# Shaping a minibinder against a STAS domain

The surface this binder covers belongs to a STAS domain-containing protein from Amycolatopsis. It spans three helical stretches and their adjoining loops, and is largely nonpolar, apart from an arginine and two glutamines. A 63-residue minibinder lays two helices across it.

Target sequence: MDRPAPVTQSVLVEPLDHLRPGARLVRARGGFHARTGIELMAVIDGQRAHALDLLILDLTEPGTFGAVALQIVVQIATELRRVGVGLRLVGSEQAVGSALTVAGVRSLVTLYGTAGEALRAR

Starting binder sequence: SEEEEEFLEELLEELEEIEPEFREEERKGSGKERRRIRAFRAWLKRQMKALIVRLRARMARRQ

Structure prediction before any mutation:
């Protein structure tokens, strides 16, 4: 039912119910700056109103993963945990994993190399 | 560590960029959207400042 959001090019949403019930892929596009964060939080808030069991957040494209992106991820993880929704991140250990480790919050999330891996994991 | 120092420098630079980026988005938004953006900006600044404090303390202990 839900289609990918128009490419305006900060955040893309793909329902994955056809592959795994209650799964949704949210992909950050381009650079990860304030506008991206605002859109991402709004998109995720909208998804909570639906039958959501698993959110896959793909951070591969931005190329960099700084403190703003990190704090947004922490907020998302905190909110989804509060409501019982699974969260899986997609991104490189070098960029995303390393930043989360330096900030002391690496254990807050599970990080995968690809969206396919994140979708198939138990 | 060197990774911690680099991250802290990026964090400080990003913190300085928050105001101009968010002000532009606030100016364009409607009343409800503007209030949401303003609240998010304030929250983000608090989190980044708190992280700066924690990171500096951790780095000082490892010195």
């Amino acid at each position: 039912m839900d289609r990918p959001a128009p490419v305006t090019q900060s955040v893309l949403v793909e329902p994955l119910d056809h592959l795994r019930p209650g799964a949704r892929l949210v992909r950050a596009r381009g650079g990860f700056h304030a506008r991206t964060g605002i859109e991402l939080m709004a998109v995720i808030d909208g998804q909570r109103a639906h039958a959501l069991d698993l959110l896959i957040l793909d951070l591969t494209e931005p190329g960099t993963f700084g403190a703003v992106a990190l704090q947004i991820v922490v907020q998302i993880a905190t909110e989804l945990r509060r409501v019982g929704v699974g969260l899986r991140l997609v991104g490189s250990e070098q960029a995303v994993g390393s930043a989360l480790t330096v900030a002391g919050v690496r254990s807050l999330v599970t990080l995968y190399g690809t969206a396919g891996e994140a979708l198939r994991a138990r | 560590s060197e990774e911690e120092e680099e991250f802290l420098e990026e964090l400080l630079e990003e913190l300085e960029e928050i105001e101009p980026e968010f002000r532009e988005e606030e100016r364009k938004g409607s009343g409800k959207e503007r209030r949401r953006i303003r609240a998010f900006r304030a929250w983000l600044k608090r989190q980044m400042k708190a992280l700066i404090v924690r990171l500096r303390a951790r780095m000082a202990r490892r010195q």

All structures here are computed models, so every effect on binding is a prediction rather than a measurement. Each trial mutates the baseline, meaning the best design so far.

## Along the binder's second helix

The binder's W43 rests against the target's Q71 and Q75. Were the binder to carry W43F, how would it fare? Likely on par with the baseline, which stays. F43 keeps only Q75, and the binder's L44 also loses Q71, so these contacts with Q71 seem to add little.

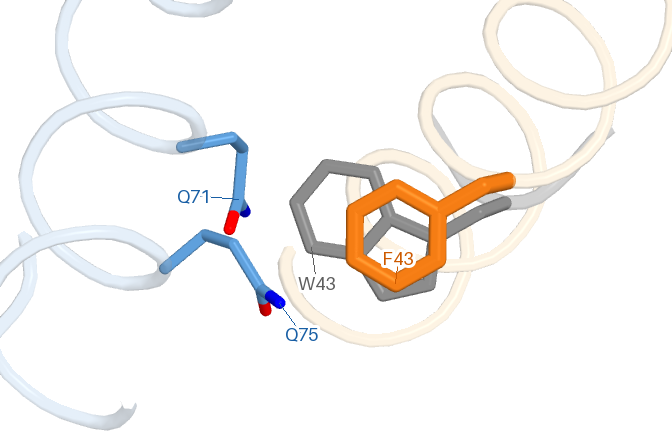
W43F beside target Q71 and Q75, with the old side chain in gray, the new one in orange and target residues in blue. Throughout, dashed lines are the polar contacts of just the one model drawn; the discussion ignores those that don't recur across predictions.

In what direction, if any, would R58Q move binding, given that R58 hydrogen-bonds to the backbone of target V102? Predicted binding stays put, and so does the baseline. Q58 only grazes V102, but the binder's R54 gains a hydrogen bond to the backbone of target A103, which may compensate.

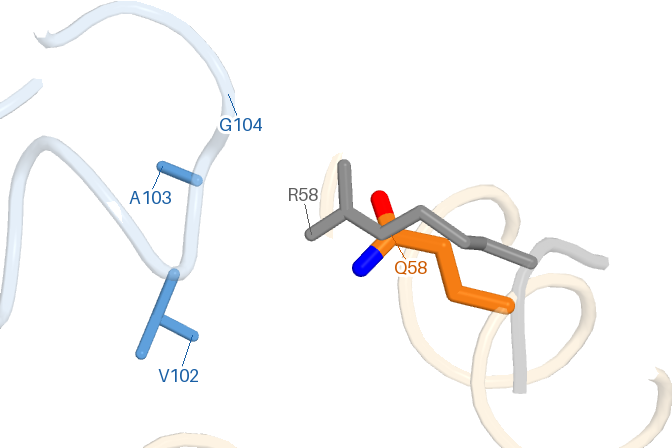
R58Q beside target V102, A103 and G104.

The binder's F40 lies against target G37, I38, M41 and I72. Is F40L an upgrade? Yes, a large predicted upgrade, and it becomes the baseline. L40 keeps all but G37. Elsewhere, binder I18 gains contact with target V68, while binder E21 loses its hydrogen bond to the backbone of target A34. The smaller leucine may fit this nonpolar patch better than a rigid ring, letting the helices settle.

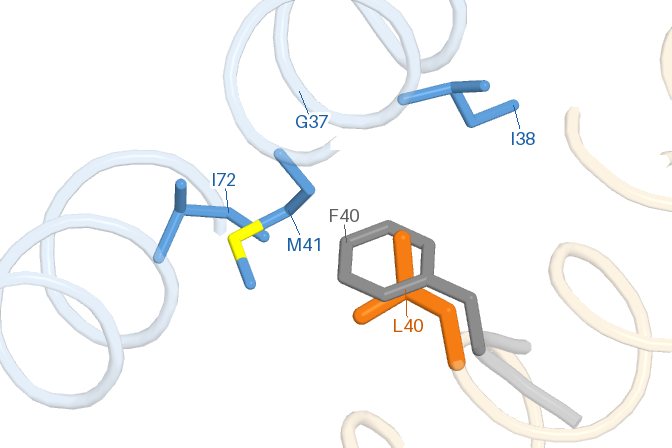
F40L beside target G37, I38, M41 and I72.

How does M48L, at a methionine touching target V68, alter the interaction? The modeled interaction is enhanced, and the mutation is carried forward. L48 reaches target A67 and Q71 as well as V68. Leucine is branched and less flexible than methionine, and probably fills this spot more snugly.

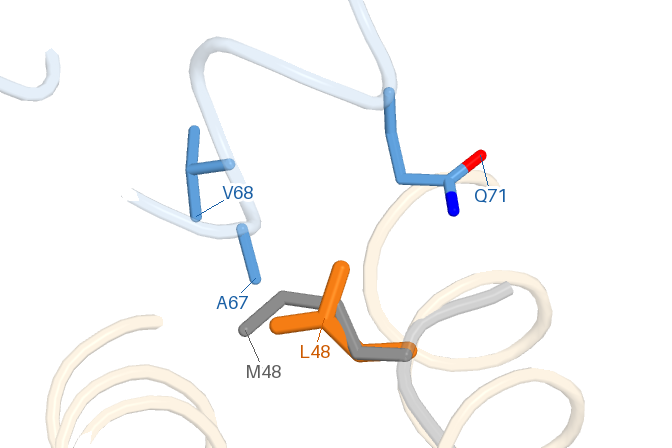
M48L beside target A67, V68 and Q71.

## Across both helices and their margins

Binder L11 touches target A67, while binder R54 has no lasting target contact. How would a binder carrying L11T+R54Q fare? Likely better than the baseline, and both mutations are kept. T11 still meets A67, and Q54 makes no steady contact. Binder F7 gains target G66, while binder L48 loses Q71. A smaller residue at 11 may let the first helix sit closer, but neither mutation is tested alone.

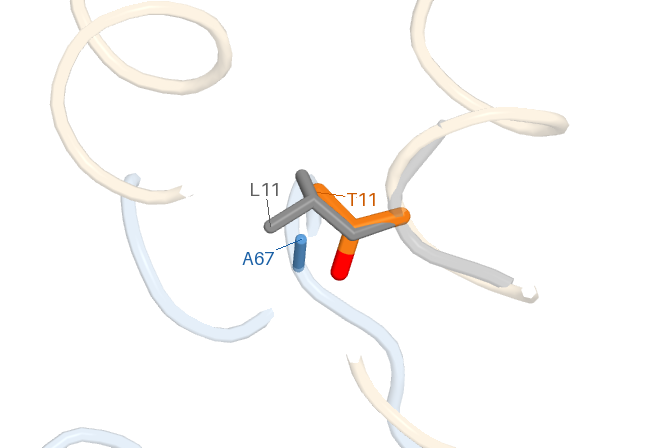
L11T beside target A67.

Binder E14 lies against target G66, A67 and V68 and hydrogen-bonds to the backbone of the latter two. Which way, if any, would E14L move binding? Sharply downward in the prediction, so E14 stays. The binder can no longer be placed reliably on the target. A67 and V68 begin a helix, where exposed backbone NH groups welcome a carboxylate, and leucine presumably leaves them unsatisfied.

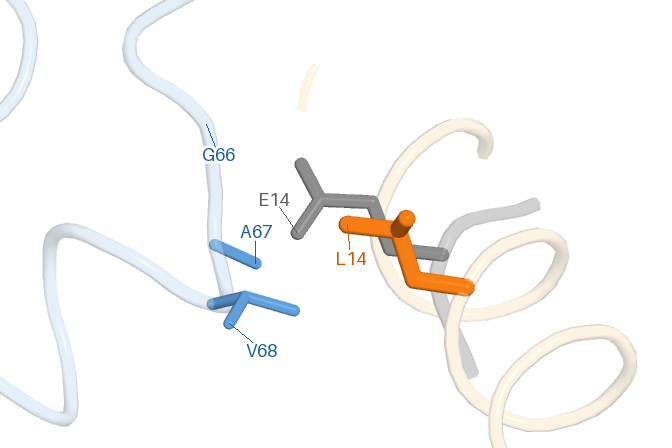
E14L beside target G66, A67 and V68.

Is I37Y, which replaces an isoleucine touching target I38, an upgrade? No, it is a predicted downgrade and is dropped. Y37 spreads over target A34, R35 and I38, and binder E21 regains its hold on A34, but binder E25 loses I38. The ring may crowd its neighbors, offsetting the added contacts.

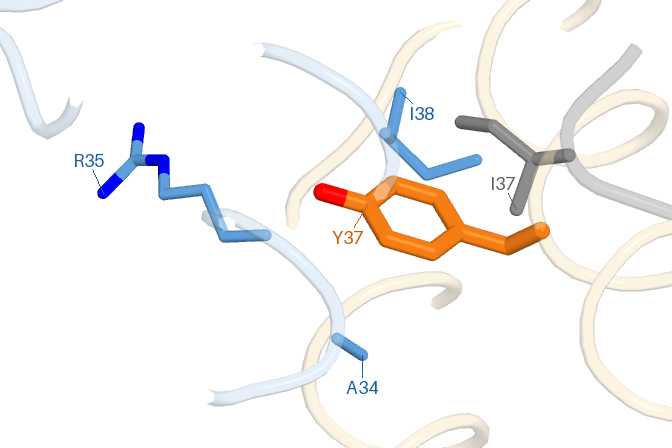
I37Y beside target A34, R35 and I38.

Binder R27 makes no steady contact with the target. How does R27A alter the interaction? It leaves the modeled interaction about the same, and the baseline stands. A27 does not engage the target either, which probably explains the indifference.

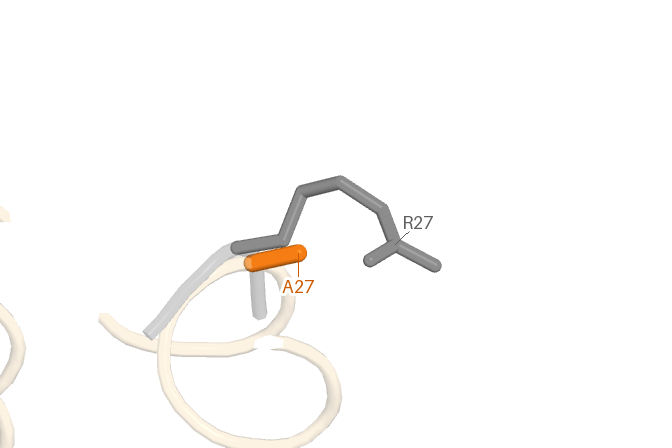
R27A, with no target residue near enough to draw.

Binder E25 touches target I38 and forms a salt bridge with R35, while binder L48 covers target A67 and V68. How would the binder fare with E25Q+L48P? Likely far worse, so neither is kept. No dependable bound arrangement emerges. Glutamine lacks the charge for a salt bridge and proline tends to break a helix, so either or both could be responsible.

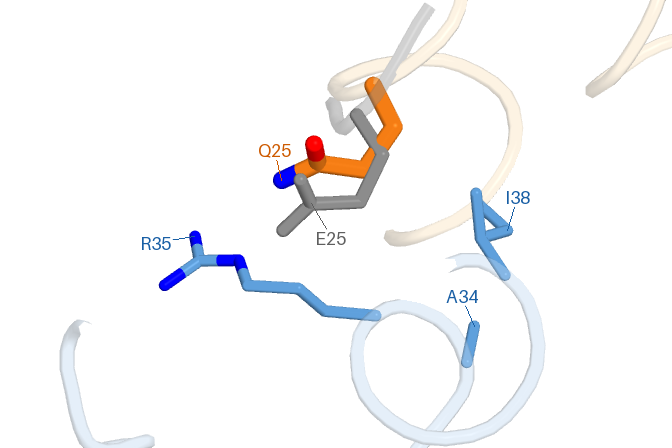
E25Q beside target A34, R35 and I38.

In what direction, if any, would E9A+E24A move binding, when neither glutamate has a steady partner on the target? Predicted binding holds level, and the baseline is unchanged. The alanines also find no partner, suggesting that these two charges matter little to recognition.

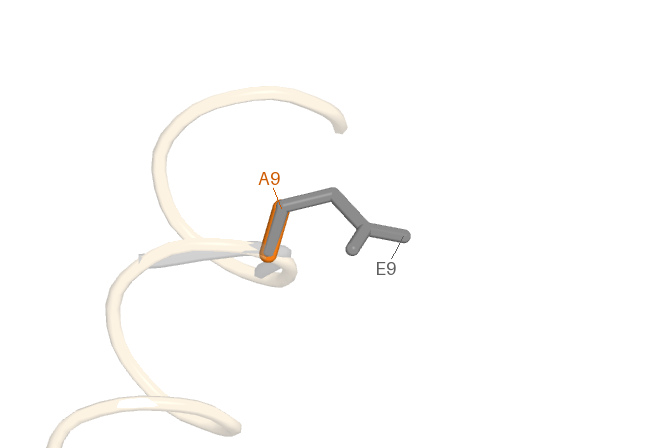
E9A, with no target residue near enough to draw.

## Around the target's central helix and its flanks

Binder E14 caps the target helix at A67 and V68, and binder L40 now touches target I38 and M41. Is E14G+L40M an upgrade? No, it is a large predicted downgrade and is set aside. G14 merely brushes V68 and makes neither hydrogen bond. M40 touches target G37, I38, M41 and I72, while binder F7 loses G66 and A99. Losing the cap is a plausible cause, in keeping with E14L, though the share due to L40M is unknown.

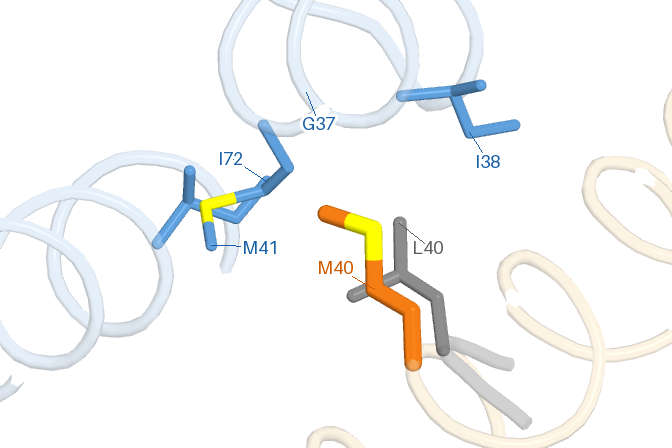
L40M beside target G37, I38, M41 and I72.

Binder Q47 meets target Q71, and binder L48 meets A67 and V68. How does Q47Y+L48I alter the interaction? The modeled interaction is greatly diminished, and the baseline stays. Y47 touches target Q71 and V74, I48 loses steady contact, and the binder shifts. Its E4 and L8 now reach target V102 and its L15 reaches A67, but its F7 loses G66 and A67, and its E14 loses G66. Tyrosine's bulk or isoleucine's branching near the backbone could each disturb the fit.

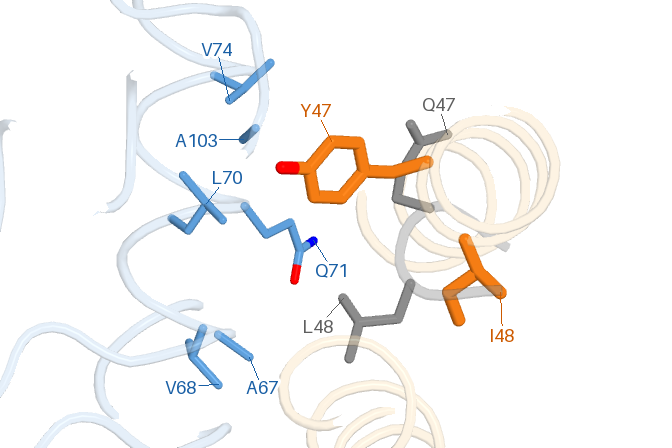
Q47Y+L48I beside target A67, V68, L70, Q71, V74 and A103.

Binder E21 only skims target A34 in the baseline. Were the binder to carry E21V, how would it fare? Likely far worse, so E21 remains. V21 sits against target A34 and R35, while binder E14 loses some contact with A67. These contacts do not readily explain so large a drop. Valine's weak helix preference, or the loss of negative charge near R35, may contribute.

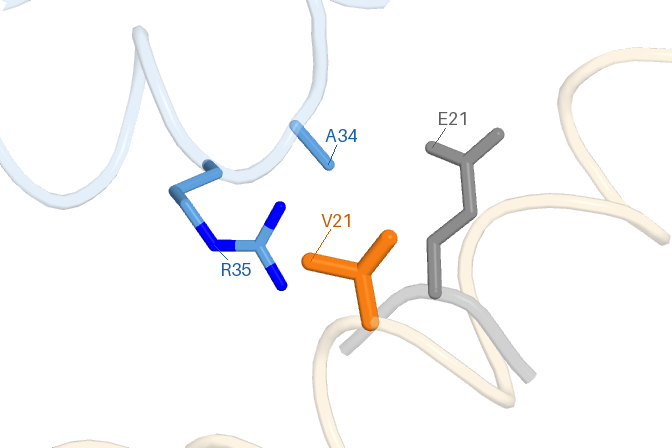
E21V beside target A34 and R35.

Binder E4 grazes target V102, and binder L48 rests on A67 and V68. Which way, if any, would E4N+L48M move binding? Downward in the prediction, and the pair is dropped. Both new residues keep the old contacts. Binder I18 and E21 engage target A34, while binder E14 loses some contact with A67. Methionine is the likelier cause, since M48L on its own improves predicted binding.

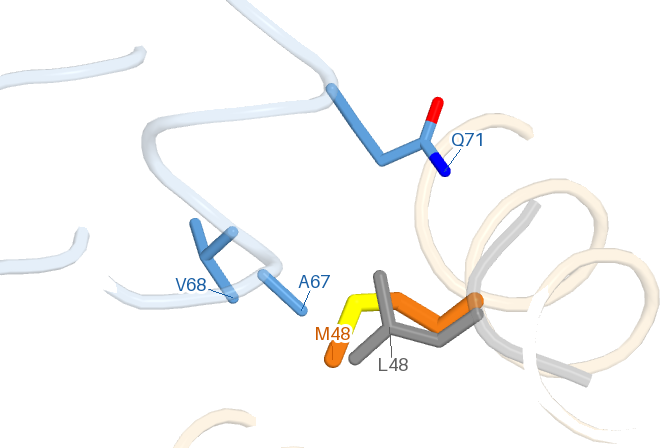
L48M beside target A67, V68 and Q71.

Is T11Y, at a threonine touching target A67, an upgrade? No, it is a large predicted downgrade, and T11 stays. Y11 still meets A67, and binder E3 reaches target V102, but binder F7 loses G66 and A67 and binder E14 loses some contact with V68. The ring probably wedges the first helix away from its seat.

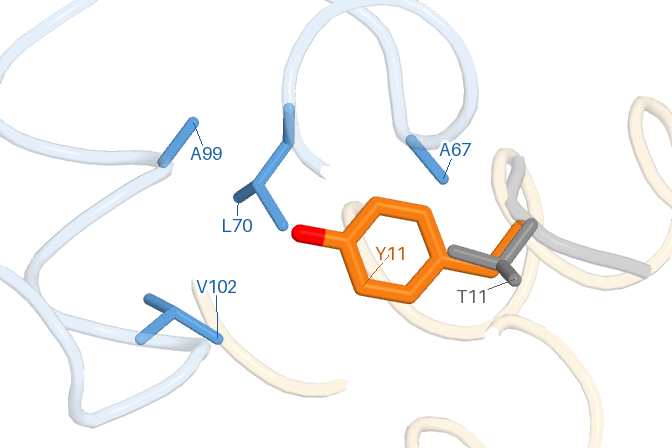
T11Y beside target A67, L70, A99 and V102.

How does E4I, at a glutamate in slight contact with target V102, alter the interaction? The modeled interaction is essentially unaltered, and the baseline holds. I4 also just brushes V102, and seems too peripheral for a nonpolar side chain to help.

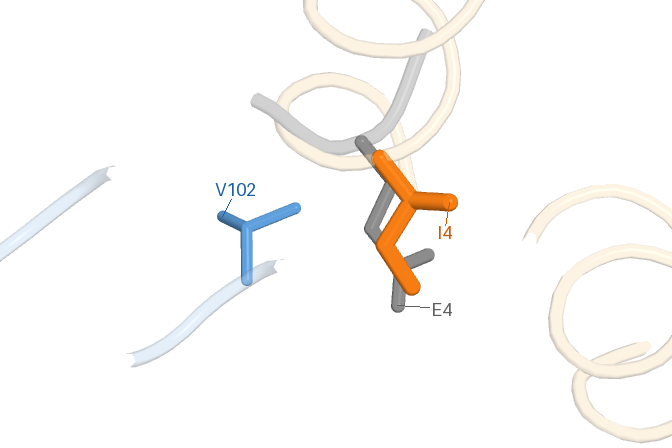
E4I beside target V102.

## The whole interface

The best design carries L11T+F40L+M48L+R54Q. It is predicted to bind far better than the starting binder, and its interface is modeled with confidence.

Final binder sequence: SEEEEEFLEETLEELEEIEPEFREEERKGSGKERRRIRALRAWLKRQLKALIVQLRARMARRQ

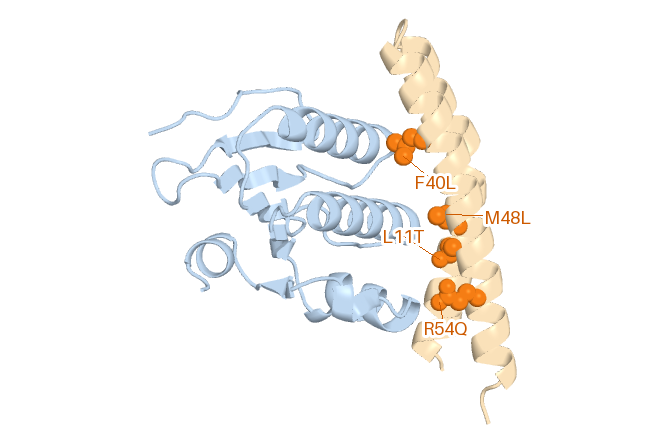
The final complex, with the target in pale blue, the binder in pale orange and the side chains of L11T+F40L+M48L+R54Q as orange spheres.

The predictions favor a glutamate at binder position 14 to cap the target backbone at A67 and V68. They also favor leucine at 40, against target I38 and M41, and leucine at 48, against A67 and V68. A small residue appears to suit binder position 11, although threonine's gain is seen only together with R54Q.

Around this core, the modeled binder uses the aromatic F7 to cover target G66, A67, A99 and V102, and the nonpolar F22 and I37 to cover target I38. Its E25 and E33 form salt bridges with target R35, and glutamate is preferred to valine at its position 21. Binder positions 4, 9, 24, 27, 43 and 58 each tolerate a change with no predicted gain.

The predictions argue against removing the carboxylate at 14 or placing a bulky ring at 11, 37 or 40. Proline and isoleucine at 48 also call for caution, though each is tried only in a pair. Overall, they favor compact side chains that preserve the helix cap over larger ones that simply touch more of the target.